The target is a bacterial YCII-related domain-containing protein.

Target sequence: MANYVLVYHGGSMPETQEEGAKVMQAWTDWFGSLGDAVVDGGNPASRTKRIAPNGSVSDDPSGPSGYSIIKAGSLDEAVDLAKGCPVLQGGASIQVVETFEAM

Starting minibinder: LNAVEKIDVLRDKLYRIFEENYGTDKNSEAIRQLKRLRREARRVYRRELPKIKDKKLKKRFKRAFKQLLWFIKVALSMLKRERRKQEARRRLNQ

Modelled complex:
Amino acid sequence: MANYVLVYHGGSMPETQEEGAKVMQAWTDWFGSLGDAVVDGGNPASRTKRIAPNGSVSDDPSGPSGYSIIKAGSLDEAVDLAKGCPVLQGGASIQVVETFEAM
Amino acid sequence: LNAVEKIDVLRDKLYRIFEENYGTDKNSEAIRQLKRLRREARRVYRRELPKIKDKKLKKRFKRAFKQLLWFIKVALSMLKRERRKQEARRRLNQ
């Protein structure tokens, strides 16, 4: 089992009361299906800055829209689990990032 | 009610507060209600966790609590963004 960082890009916020309620229900259902595989539900993201190797700083409008962390037995399994994420229906894409424990 | 059922009650309350207020002019009141709900959830967690002896039930309870806090966080973020939109709209109409 390893941790996979799901990095969300793009997508839109719900605009109506009904859409907002549906989004909240979809997240509840997805996390419920993952059960103990959810390591960190994560956060939505707002502003991103980039620090270059020389220390210079710039705004990065291409930064993520949010993240979550899940456990899976392989990268392919993590991708399969991530396909259920509600962000996809909101137009976001997901990077599935495999991590491993440092010694 | 057992510990997990207490968390379920709070989750239903979260949905009701959010569903009734998102997209309306009552964003500030809803934000206050969710902050109170977060405090209540933390109180329930502190009181109930030491009482749970069964290892599986304790794990379920911790997971349910973490998920509830996450949903409250997301709901607060969405309401705060909506409030900023409404304030900007009002200024444009002056």
């Amino acid at each position: 089992m390893a941790n996979y960082v799901l990095v969300y890009h793009g997508g839109s916020m719900p605009e109506t009361q009904e859409e907002g309620a549906k989004v909240m229900q979809a997240w509840t259902d997805w996390f419920g299906s993952l059960g103990d595989a959810v390591v960190d539900g994560g956060n939505p993201a707002s502003r991103t800055k980039r620090i270059a190797p020389n220390g210079s700083v710039s705004d990065d409008p291409s930064g993520p829209s949010g993240y979550s962390i899940i456990k899976a037995g392989s990268l392919d399994e993590a991708v399969d689990l991530a396909k259920g994420c509600p962000v996809l229906q909101g137009g976001a894409s997901i990077q599935v990032v495999e991590t491993f424990e440092a010694m | 009610l057992n510990a997990v059922e207490k968390i379920d009650v709070l989750r239903d309350k979260l949905y009701r507060i959010f569903e009734e207020n998102y997209g309306t002019d009552k964003n500030s009141e809803a934000i206050r209600q969710l902050k109170r709900l977060r405090r209540e959830a933390r109180r329930v967690y502190r009181r109930e966790l030491p009482k749970i002896k069964d290892k599986k039930l304790k794990k379920r309870f911790k997971r349910a609590f973490k998920q509830l806090l996450w949903f409250i966080k997301v709901a607060l973020s969405m309401l705060k963004r909506e409030r900023r939109k409404q304030e900007a709209r009002r200024r444009l109409n002056q």

Every structure and binding outcome here is predicted from a modelled interface, not measured.

## Candidate 1: F18→I

In the starting design, which is the first template, the binder's F18 in helix 1 rests against target residues G20 and M24. The short version for F18→I: worse predicted binding. The model finds no reliable arrangement of the complex. Glycine has no side chain, and isoleucine probably covers the surface at G20 less well than a flat ring.

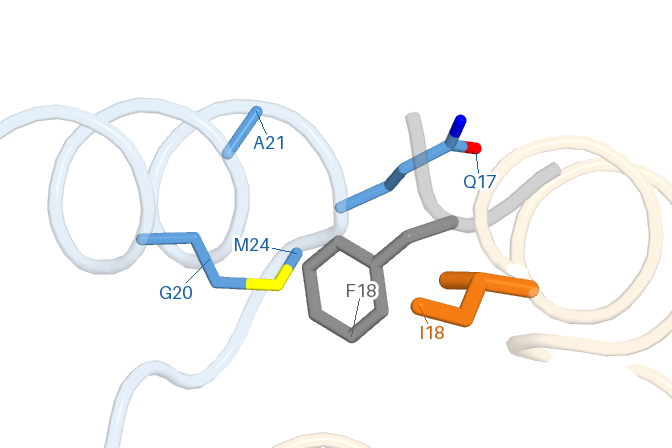
F18→I beside target Q17, G20, A21 and M24, with the old side chain gray, the new one orange and target residues blue. These views use one predicted model apiece and draw its polar contacts as dashes; the text follows the consensus of the predictions, so the two can differ.

## Candidate 2: L14→R and Y22→R

The binder's L14 has no steady partner, while its loop residue Y22 lies against target P14, T16 and G20 and hydrogen-bonds to the P14 backbone. Should both mutations be adopted, the target is expected to be held more weakly. No dependable pose emerges. Losing the ring or charging a hydrophobic position could each be responsible.

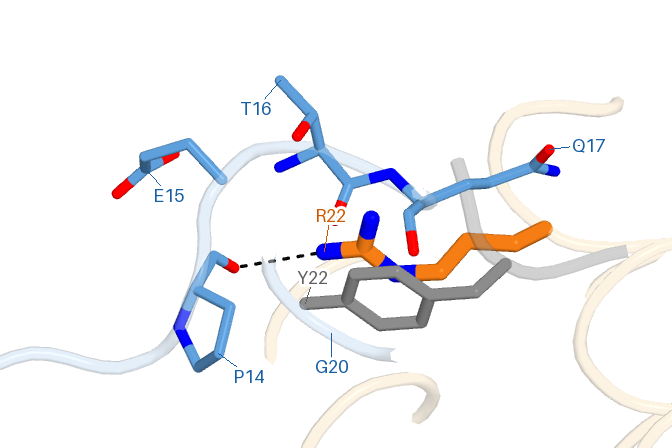
Y22→R beside target P14, T16 and G20.

## Candidate 3: R63→K

R63, in binder helix 3, touches target G35 and forms a salt bridge with D36. The predicted effect of R63→K, judged against the template, is roughly neutral. Lysine keeps the G35 contact but loses the bridge, suggesting that this charge pair contributes little. The template retains arginine.

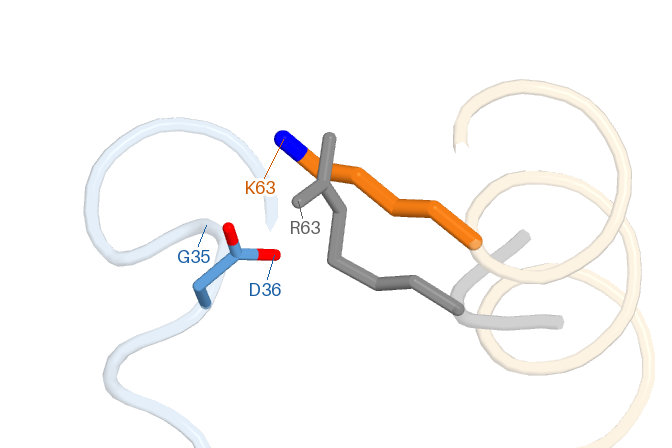
R63→K beside target G35 and D36.

## Candidate 4: F18→S

A small polar side chain replaces the binder's ring over target G20 and M24. In short, F18→S is predicted to weaken binding. The binder cannot be placed with confidence, plausibly because serine offers almost no nonpolar surface to this patch.

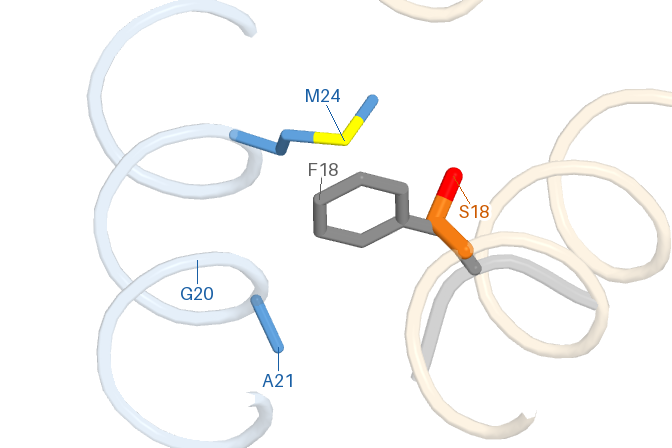
F18→S beside target G20, A21 and M24.

## Candidate 5: S77→T

S77, in binder helix 3, only grazes target P44. With S77→T, the target is predicted to be held about equally tightly. Threonine settles against P44 and binder M78 reaches V23, while binder W70 loses its hydrogen bond to G42 and F71 leaves target W27. These changes may cancel, and the template keeps serine.

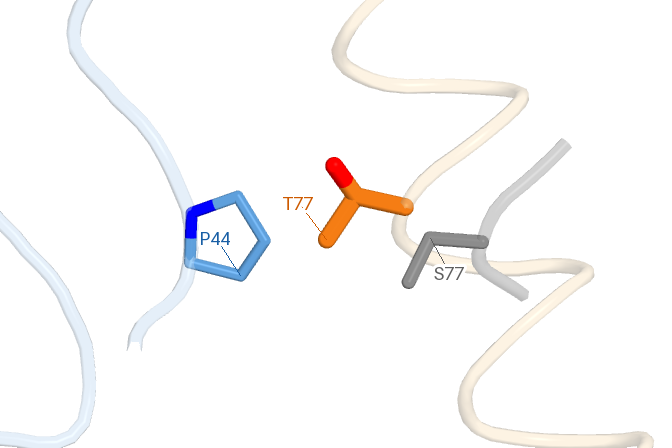
S77→T beside target P44.

## Candidate 6: F18→M and W70→T

The binder's F18 covers target G20 and M24. Its W70, in helix 3, contacts target W27, F31, G41 and G42, hydrogen-bonding to both glycine backbones. The computed effect of the pair is a reduction in binding. The complex has no trustworthy pose, and with two rings removed together, neither loss can be singled out.

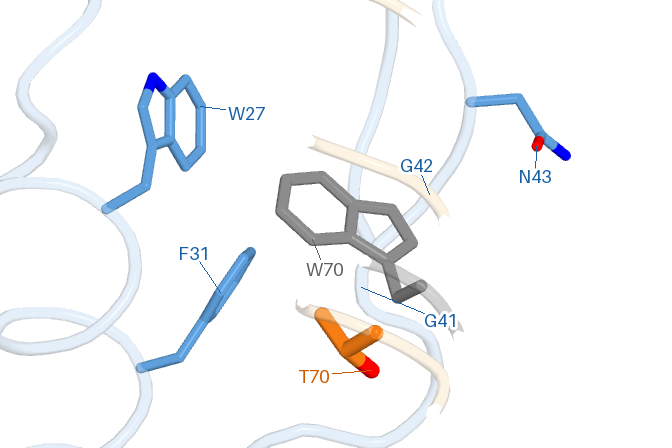
W70→T beside target W27, F31, G41 and G42.

## Candidate 7: W70→Y

Here only the binder's tryptophan against target W27, F31, G41 and G42 changes. The short version for W70→Y: worse predicted binding. No convincing complex is modelled, so contacts cannot explain the result. An aromatic ring alone seems insufficient, and tyrosine's shape or hydroxyl may suit the site poorly.

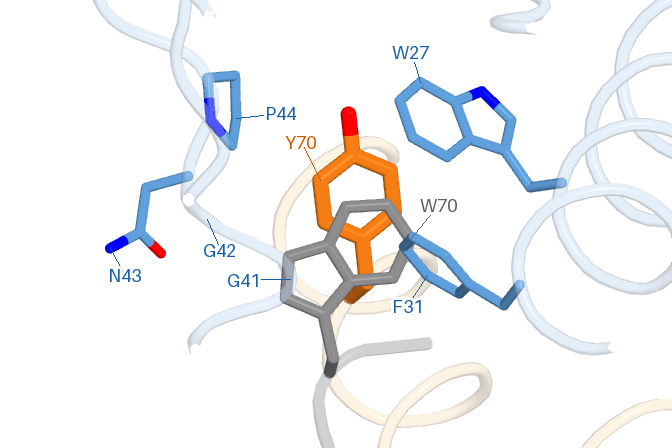
W70→Y beside target W27, F31, G41 and G42.

## Candidate 8: K85→R

K85, late in binder helix 3, makes no lasting contact with the target. Should K85→R be adopted, the target is predicted to be held far more tightly. Arginine hydrogen-bonds to the backbone of target M13 and P14, lies against M13 and forms a salt bridge with E15. Its broad guanidinium group can donate hydrogen bonds to several acceptors at once, which probably secures this loop as lysine does not.

Elsewhere, binder Y22, V74 and A75 gain contacts with target M13, W27 and M24, respectively, while W70 loses both backbone hydrogen bonds and F71 leaves W27. This candidate becomes the template.

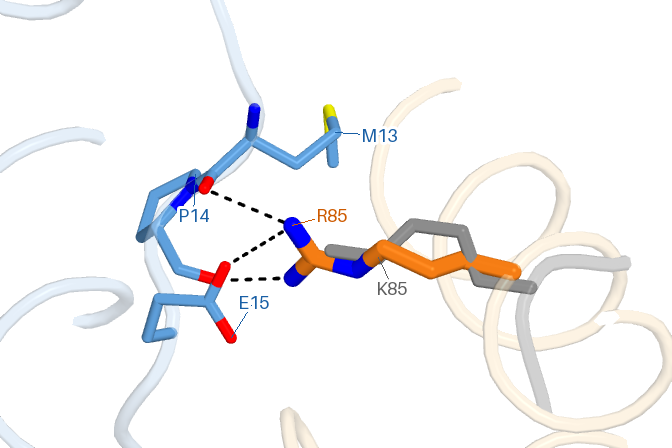
K85→R beside target M13, P14 and E15, with the old binder laid onto the new pose.

## Candidate 9: K73→Y and E82→Q

In helix 3 of the new template, K73 pairs with target D40 and hydrogen-bonds to the G42 backbone, while E82 merely brushes target M13 and P14. The predicted effect of these mutations on binding is a reduction. Y73 lies against M13 and P44, Q82 has no steady partner, and the pose shifts, separating binder E19 from target Q17 and A21. The lost charge pair is a plausible cause, though neither mutation is tested alone.

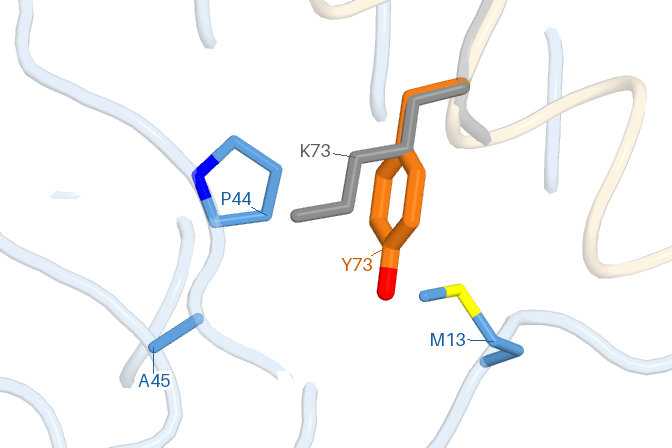
K73→Y beside target M13, P44 and A45, with the old binder laid onto the new pose.

## Candidate 10: F71→Y and R85→L

F71, in binder helix 3, sits against target T28 and F31, and R85 engages the target loop from M13 to E15. In short, this pair is expected to make binding far worse. Y71 retains only T28, L85 retains only nonpolar contact with M13, and binder R89 loses its own salt bridge to E15. Dismantling that polar network probably matters, although the added hydroxyl at 71 may contribute.

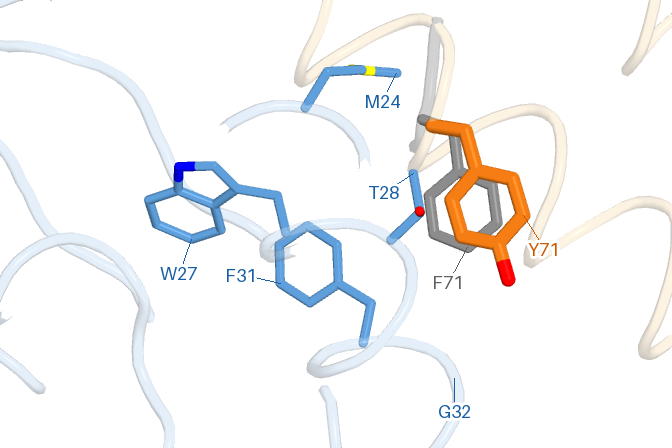
F71→Y beside target M24, W27, T28 and F31.

## Candidate 11: F18→V and R89→L

The binder's F18 rests on target G20 and M24, and R89, near the end of helix 3, pairs with target E15. With both mutations, the target is expected to be held far more weakly. The model yields no credible pose. Reduced packing at 18, lost charge at 89, or both could account for this.

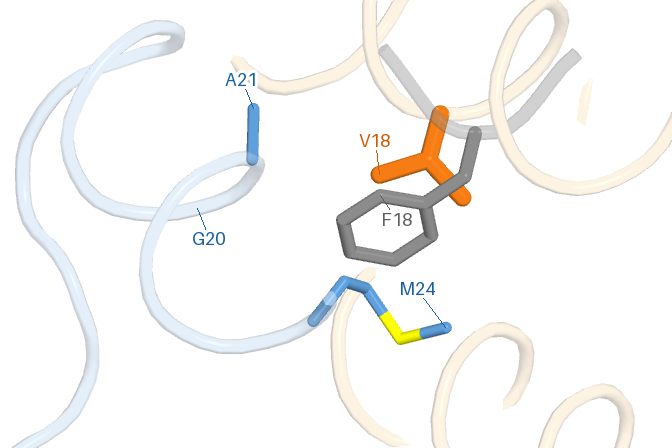
F18→V beside target G20, A21 and M24.

## Candidate 12: E19→N and R81→M

E19, in binder helix 1, touches target A21 and hydrogen-bonds through its backbone to Q17. R81, in helix 3, lies against target M13 and P44. The predicted effect on binding, judged against the template, is an improvement. Both new residues keep the same partners, so contacts do not explain the gain. Methionine may suit its nonpolar neighbours better than charged arginine, but the credit cannot be divided. Both mutations enter the template.

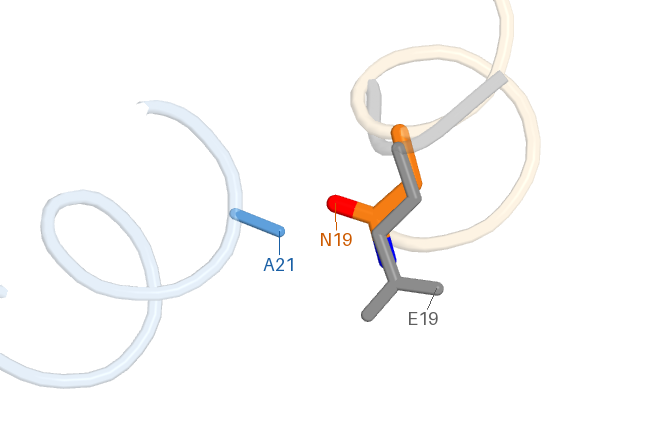
E19→N beside target A21.

## Candidate 13: F18→L

Leucine replaces the binder's phenylalanine over target G20 and M24. The short version for F18→L: far worse predicted binding. The binder's placement becomes uncertain. Hydrophobicity alone appears inadequate here, which points to the ring's breadth and flatness.

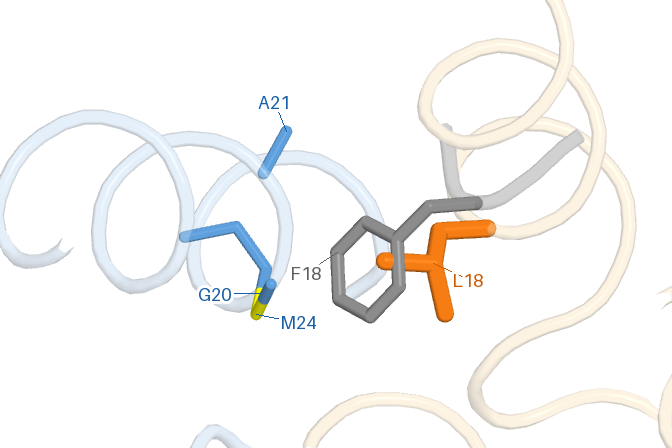
F18→L beside target G20, A21 and M24.

## Candidate 14: F71→W and K73→E

Binder F71 contacts target T28 and F31, while binder K73 engages D40 and the G42 backbone. Should both mutations be adopted, the target is predicted to be held far more weakly. No reliable complex results. Glutamate may repel D40, and tryptophan may crowd the target helix, but their effects are not separated.

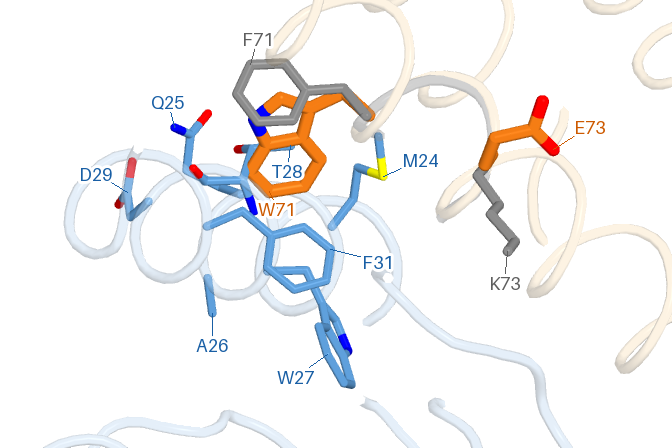
F71→W and K73→E, laid onto the earlier design's pose, with target M24, W27, T28 and F31.

## Candidate 15: L14→A

In the current template, L14 in helix 1 touches target M24. The computed effect of L14→A on binding is a reduction. Alanine makes no steady contact, and neighbouring Y15 loses target M24 and T28, including its hydrogen bond. New contacts from binder K66 to D36 and from F71 to M24 apparently do not compensate. Leucine may both cover M24 and help position Y15.

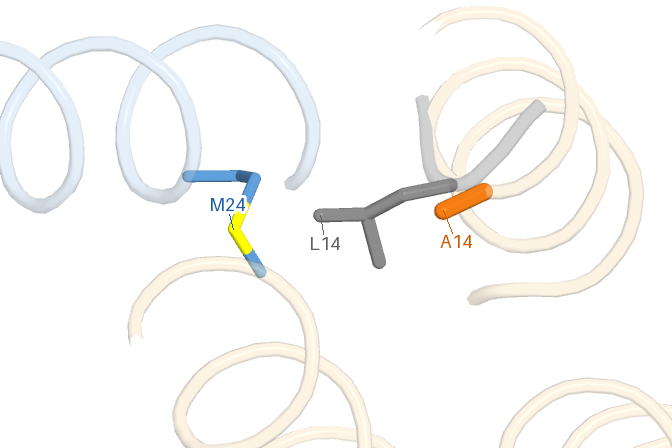
L14→A beside target M24.

## Candidate 16: W70→I

The binder's W70 now lies against target F31, V38, D40 and G41, without its original hydrogen bonds. In short, W70→I is predicted to make binding far better. Isoleucine touches just F31 and V38. Binder Y15 gains target Q25, while binder Y22 and T24 lose T16 and Q17, respectively. A compact, wholly nonpolar side chain may fit this patch better, though the contacts alone do not explain so large a gain. This candidate becomes the template.

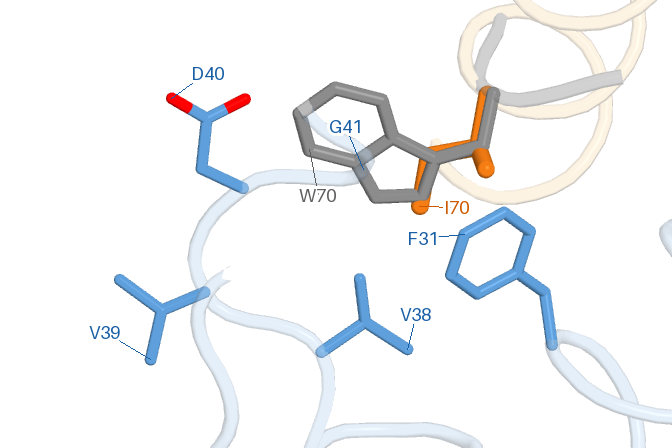
W70→I beside target F31, V38, D40 and G41.

## The resulting design

Candidate 16 is the best overall. It carries E19→N, W70→I, R81→M and K85→R, and is predicted to bind far better than the start.

Final sequence: LNAVEKIDVLRDKLYRIFNENYGTDKNSEAIRQLKRLRREARRVYRRELPKIKDKKLKKRFKRAFKQLLIFIKVALSMLKMERRRQEARRRLNQ

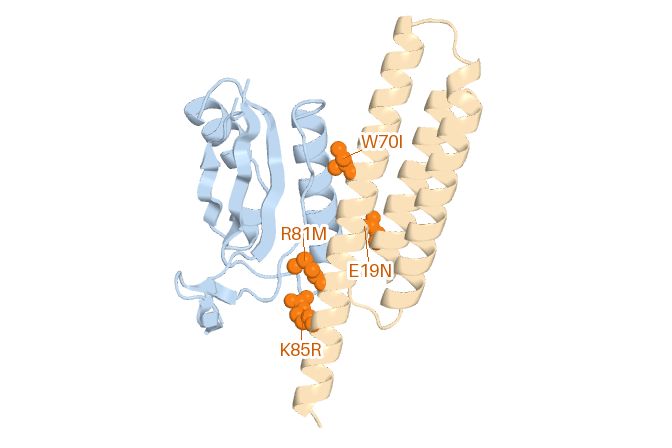
The final complex, with the target pale blue, the binder pale orange and side chains that differ from the start as orange spheres.

The predictions favor a binder that covers the target helix from G20 to F31 with nonpolar side chains: phenylalanine at 18, leucine at 14 and isoleucine at 70, which also reaches target V38. They favor positive charge beside the target's acidic loop residues, most clearly arginine at 85 for E15 and the adjacent backbone. Support for binder Y22, F71, K73 and R89, and for N19 with M81, comes only from paired mutations. Positions 63 and 77 tolerate the conservative changes tried.

The same predictions argue against smaller, nonaromatic residues at 18, alanine at 14, tyrosine at 70, and combinations that remove the positive charges facing target E15 and D40.